# Design review: a nanobody against a PPOX class oxidoreductase

The target is a PPOX class F420-dependent oxidoreductase from Chloroflexota.

Target sequence: MPLPLPEAARALLNKPAAHALVVTTNKDGSPHATLVWVEERDGAVTFNTATGRRKWFNMRRNPHILVSVQDPDAPRTYAVFEGDAVMSEEGANDQINRLSKKYTGRESYGGFNDRERRVSVRLDLSRITGMGPWIVK

Starting nanobody, numbered sequentially along the chain: QVQLVESGGALVQPGGSLRLSCAASGFTISFAVVRWYRQAPGKEREWVAGMDGFFDHRSYEDSVKGRFTISRDDARNTVYLQMNSLKPEDTAVYYCNVVRSREYWGQGTQVTVSS

None of these binders has been made or assayed, so every structure and binding effect is a prediction.

## Step 1: R35K + D52G

The binder's R35, in CDR1, hydrogen-bonds to the backbone of target K101 and K102 and lies against T104 and G105. Its D52, in CDR2, hydrogen-bonds to target H19 and W37 and touches Y103.

The pair is predicted to be strongly deleterious, and the starting design stays. The variant cannot be placed reliably on the target, so its contacts are unknown. Lysine may fail to reproduce arginine's hydrogen bonds, and glycine has no side chain to accept any, so either substitution could be responsible.

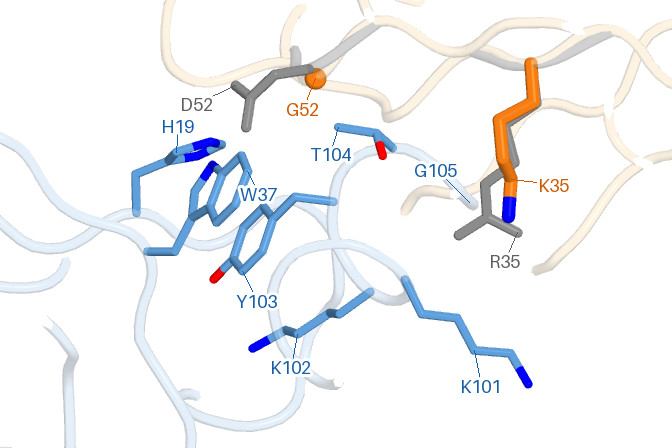
R35K + D52G laid onto the earlier design's pose near target H19, W37 and K101 to G105, with old side chains gray, new ones orange and target residues blue. Here and below, any dashes link polar atoms that lie close in one sampled model; only those that persist from model to model count as bonds in the text.

## Step 2: D52Y + G53D

Tyrosine replaces the aspartate facing target H19 and W37, while an aspartate replaces the binder's neighboring G53, which has no consistent target contact.

This variant is far inferior by the score and is dropped. No dependable binding geometry emerges. The ring may be too large for the site, and a carboxylate one position along does not rescue the design.

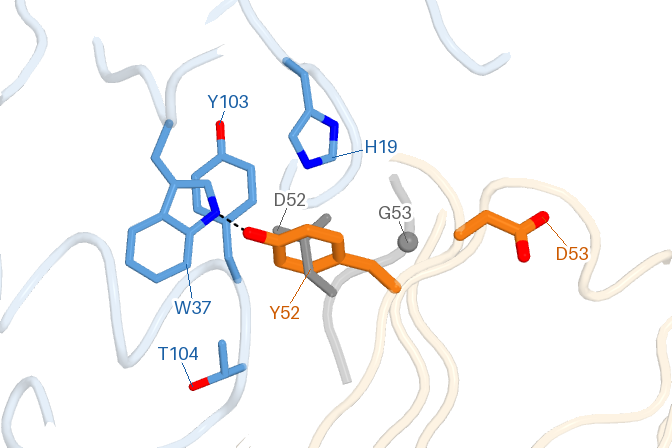
D52Y + G53D beside target H19, W37, Y103 and T104.

## Step 3: D52Y + S59V

The same tyrosine now comes with valine in place of S59, a CDR2 residue resting against target T104 and R106.

The combination is predicted to be very harmful and is set aside, again without a trustworthy pose. D52Y is common to this step and the previous one, which makes it the likelier cause, although the valine's own effect is unknown.

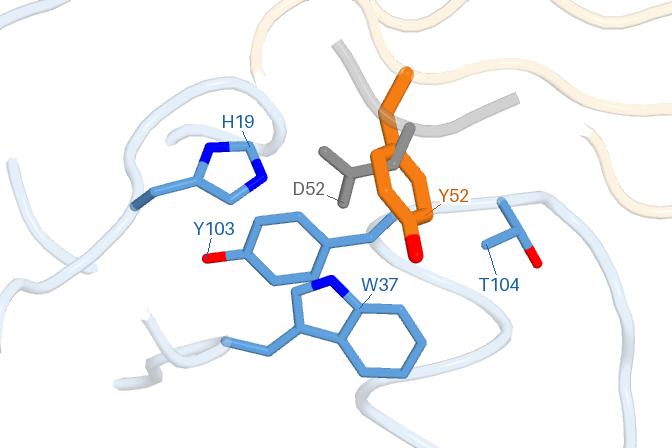
D52Y with target H19, W37, Y103 and T104.

## Step 4: D52V + F54R

Valine takes over from D52 opposite target H19 and W37. Arginine replaces F54, whose ring extends from CDR2 to target H19 and L35.

The result is far inferior by the score, leaving the starting design as the best so far. The modelled complex is too uncertain to inspect. Both substitutions plausibly mismatch their surroundings: valine offers nothing to hydrogen-bond donors, and arginine brings charge to a largely nonpolar patch.

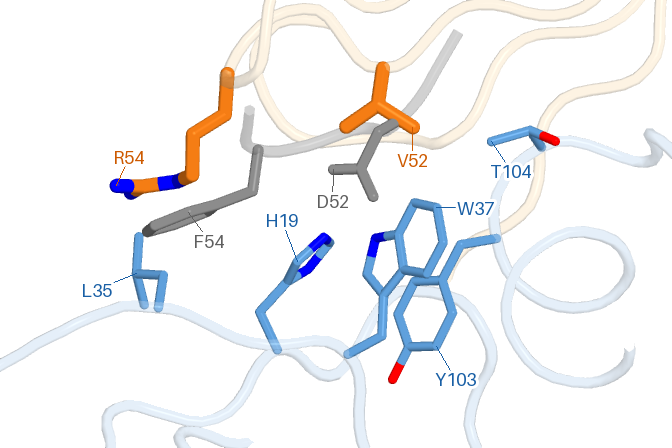
D52V + F54R near target H19, L35, W37 and Y103.

## Step 5: F31Y + S59T

F31 in CDR1, which only grazes target A17, gains a hydroxyl. The binder's S59, next to target T104 and R106, gains a methyl group.

Together they are predicted to be neutral, and neither is carried forward. Y31 and T59 keep the contacts of the residues they replace, while the binder's F54 loses touch with target L35. These small additions seem to fit without finding new partners.

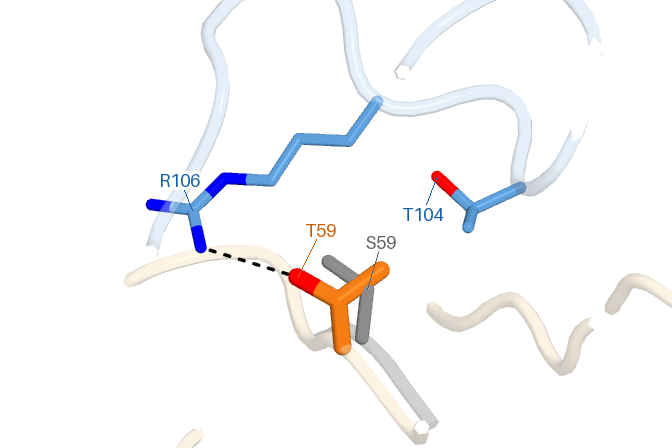
S59T next to target T104 and R106.

## Step 6: H57F + V99A

H57 in CDR2 leans on target W37, and V99 in CDR3 meets target P16. The first becomes a less polar ring and the second a smaller side chain.

This pair is predicted to be strongly beneficial and gives the new best design so far. F57 touches target T104 as well as W37, and A99 still reaches P16. The binder's R100 gains a backbone-to-backbone hydrogen bond with target A17, and its S101 now meets target K15. Binder R35 gives up its bond to target K101 and its contact with G105.

Phenylalanine probably suits the nonpolar surface of the tryptophan, while alanine may let CDR3 settle closer to the target backbone. The step does not separate these effects.

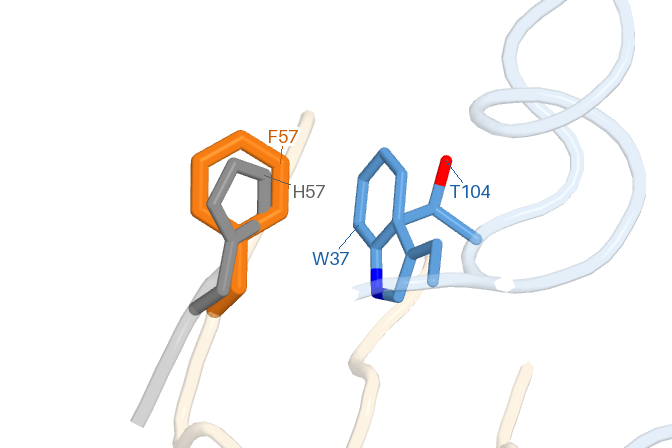
H57F with target W37 and T104.

## Step 7: F57L + R100A

Leucine replaces the ring spanning target W37 and T104. Alanine replaces R100 in CDR3, which contacts target A17, hydrogen-bonds to the backbone of P72 and forms a salt bridge with D73.

The variant is inferior by the score, so F57 and R100 remain. L57 keeps target W37 but not T104, and A100 retains only the backbone bond to target A17. Framework residue W47 gains contact with target T104. Losing the salt bridge and the P72 bond is a plausible cost, as is leucine's shorter reach.

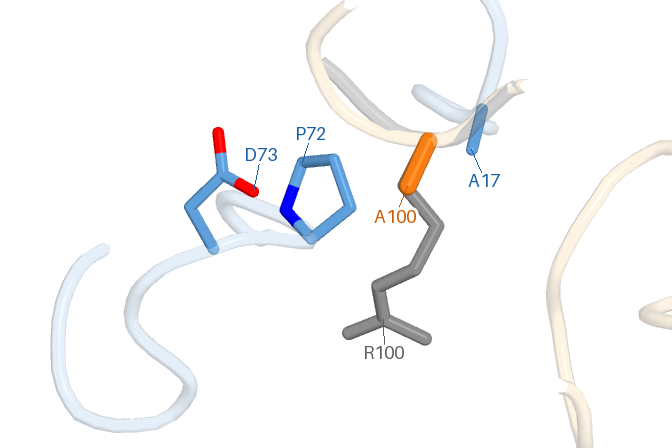
R100A opposite target A17, P72 and D73.

## Step 8: V33I + F55L

V33 in CDR1 sits against target Y103, and F55 in CDR2 covers target H19, L35, V36 and W37. Both positions stay hydrophobic, one growing and the other shrinking.

The substitutions are predicted to be helpful, and both join the best design so far. I33 reaches target A17 in addition to Y103, while L55 keeps all the old partners except V36. The extra carbon at position 33 may fill a small gap, or leucine may fit more comfortably at 55, where an aromatic ring appears unnecessary.

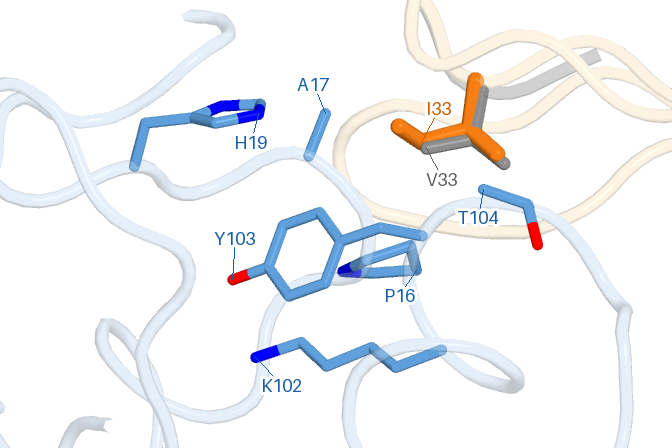
V33I among target P16, A17, H19 and Y103.

## Step 9: I29V + V34L

These conservative substitutions alter CDR1 residues that make no persistent contact with the target.

The variant is superior by the score and becomes the best design so far. V29 and L34 also stay out of the interface, and the binder's R100 loses its packing against target A17. The contacts do not explain the gain, although an effect on how CDR1 sits against the nanobody core is possible.

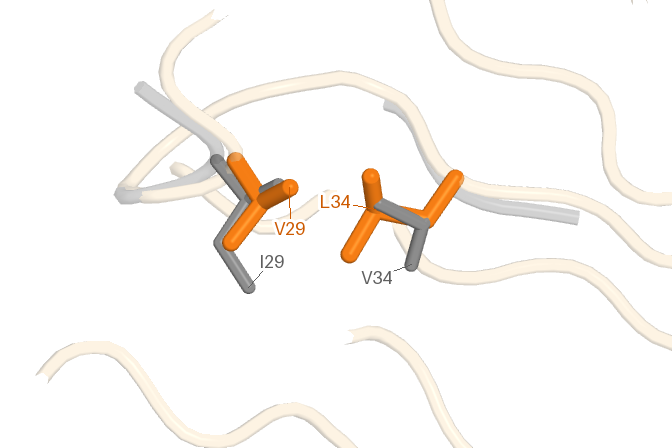
I29V + V34L, with no target residue near enough to be drawn.

## Step 10: I33F + F54Y

The binder's I33, touching target A17 and Y103, becomes aromatic. Its F54, against target H19 and L35, acquires a hydroxyl.

The pair is predicted to be strongly deleterious and is discarded. F33 adds target P16 and H19 to its contacts, and Y54 keeps the same partners. However, binder W47 and S59 both lose their packing against target T104, and binder S101 loses a hydrogen bond to target K15. The larger ring may wedge the surfaces apart, though the hydroxyl could also contribute. More contacts at one residue need not mean a better interface.

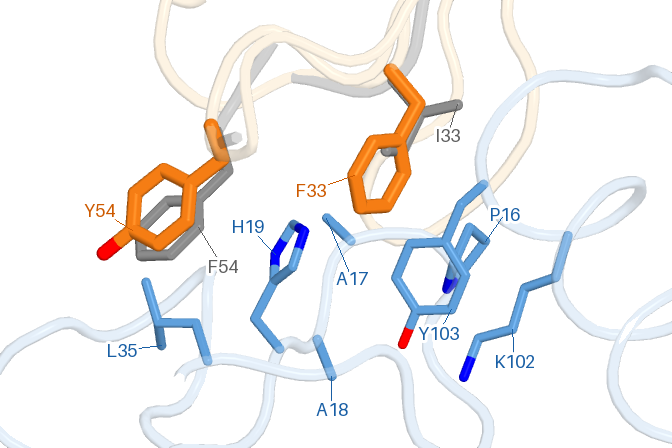
I33F + F54Y with target P16, A17, H19, L35 and Y103.

## Step 11: S59A + S101T

The binder's S59 rests on target T104. Its S101, in CDR3, hydrogen-bonds to target K15 and D73.

Replacing them is predicted to be harmless but brings no gain, so both serines stay. A59 touches target T104 and R106. T101 keeps its bonding to target D73 and still lies against K15, without that hydrogen bond. This suggests that neither the hydroxyl at 59 nor the bond to K15 is essential.

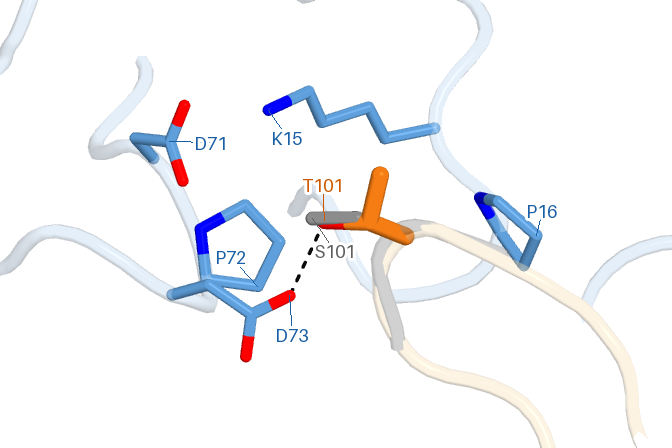
S101T near target K15, P16 and D71 to D73.

## Step 12: I33L + D52F

Leucine replaces the isoleucine beside target A17 and Y103, and phenylalanine replaces the aspartate bonded to target H19 and W37.

By the score, this is far inferior to the best design so far, and it is not kept. It has no well-defined pose. Loss of the aspartate's hydrogen bonds is the likelier explanation, but the altered branching at 33 cannot be judged separately.

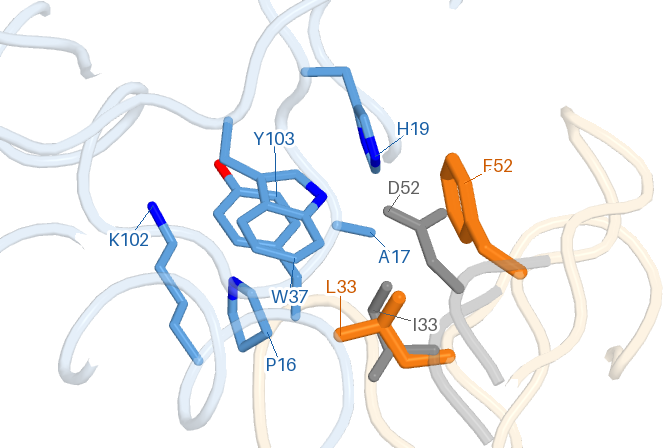
I33L + D52F with target A17, H19, W37 and Y103.

## Step 13: D52L + L55I

D52, the binder's polar link to target H19 and W37, becomes leucine. Nearby L55, which touches target H19, L35 and W37, becomes isoleucine.

The change is predicted to be very harmful and is rejected. The binder's placement is again unresolved. Leucine roughly shares aspartate's shape, so the result hints that shape without polarity is insufficient, though I55 may add its own penalty.

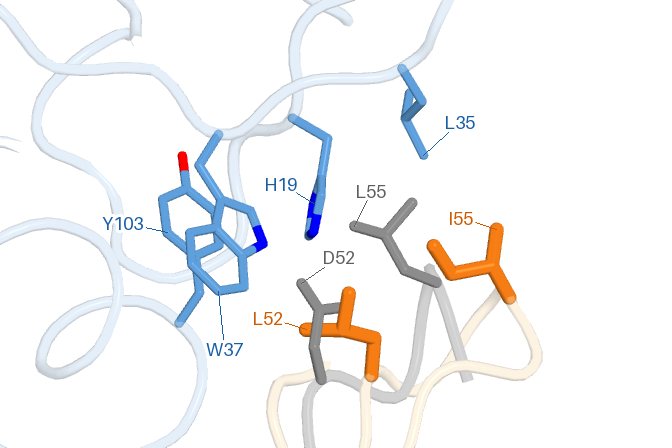
D52L + L55I beside target H19, L35, W37 and Y103.

## Step 14: D52T + S101Y

Threonine puts a small polar side chain in place of D52, opposite target H19 and W37. Tyrosine replaces the CDR3 serine bonded to target K15 and D73.

The pair is predicted to be severely deleterious and goes no further. No contacts can be assigned with confidence. A hydroxyl may be a poor stand-in for a carboxylate, and tyrosine may crowd the target loops.

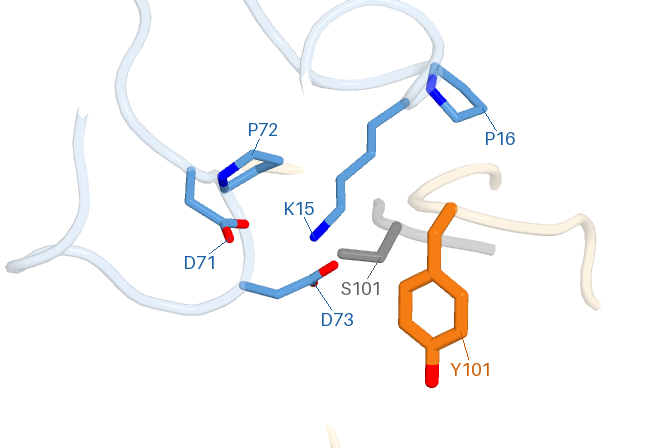
S101Y with target K15, P16 and D71 to D73.

## Step 15: I33Q + D52M

Glutamine replaces the binder's hydrophobic contact with target A17 and Y103, while methionine replaces its hydrogen-bonding partner for target H19 and W37.

The variant is far inferior by the score, and the best design so far is unchanged. No reliable complex is obtained. Methionine's flexibility probably cannot make up for the missing carboxylate, and glutamine may bury an unsatisfied amide.

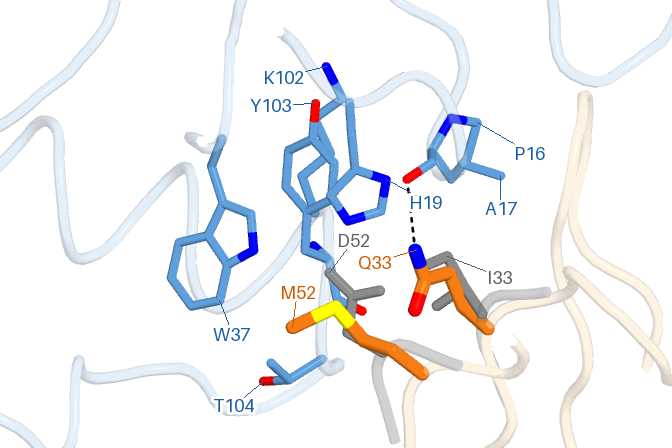
I33Q + D52M among target A17, H19, W37 and Y103.

## Step 16: S59H + A99V

The binder's S59, on target T104, grows into histidine. Its A99, on target P16, returns to the original valine.

This is predicted to be very harmful, and neither substitution is adopted. H59 touches target T104 and R106, and V99 still meets P16. Binder R35 regains target G105, and the backbone of binder Y60 bonds to target R106. Against that, binder I33 loses target A17, F57 loses target T104, and R100 loses its backbone bond to target A17.

That backbone bond appears with alanine in step 6 and disappears with valine here, supporting the idea that a small residue at 99 lets CDR3 approach. The histidine's bulk may also displace the binder.

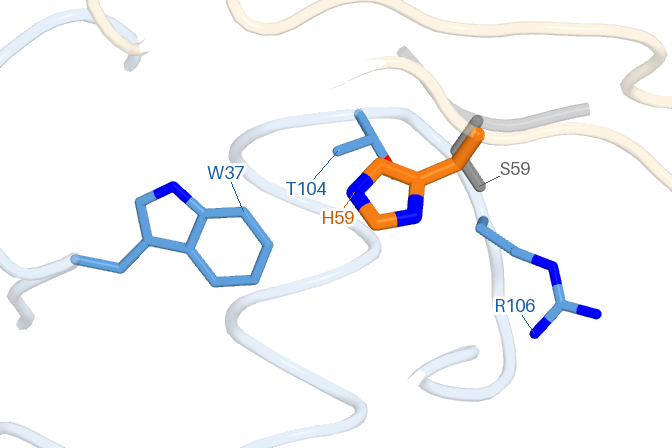
S59H near target W37, T104 and R106.

## The best design

The best design overall comes from step 9 and carries I29V + V33I + V34L + F55L + H57F + V99A. It is far superior to the start by the score, and its interface is predicted with confidence.

Final sequence: QVQLVESGGALVQPGGSLRLSCAASGFTVSFAILRWYRQAPGKEREWVAGMDGFLDFRSYEDSVKGRFTISRDDARNTVYLQMNSLKPEDTAVYYCNVARSREYWGQGTQVTVSS

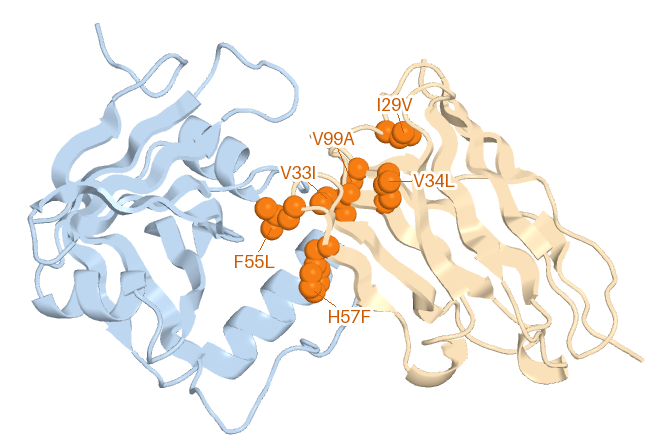
The whole final complex, with the target pale blue, the binder pale orange and side chains that differ from the start as orange spheres.

## What this target wants from a binder

The predictions most consistently favor aspartate at binder position 52, hydrogen-bonded to target H19 and W37. Every variant lacking it fares far worse, whether the replacement is tiny, polar, aliphatic or aromatic. Each also carries a second substitution, and asparagine and glutamate remain untried.

Around that aspartate, the models favor closely fitting hydrophobic side chains: I33 against target A17 and Y103, F54 and L55 over target H19 and L35, and F57 across target W37 and T104. In CDR3 they favor a small A99 at target P16, R100 paired with target D73, and serine or threonine at 101. Binder R35 and W47 bond to the target backbone at K102 and T104, and binder D62 forms a salt bridge with target R106, although W47 and D62 are never varied. Away from the interface, V29 and L34 are favored as a pair.

Binder position 59 appears to tolerate serine, alanine or threonine. With the caution that all the evidence comes from paired substitutions, the predictions argue against replacing D52, trimming F57 and R100 together, combining F33 with Y54, or adding bulk at 59 and 99 together.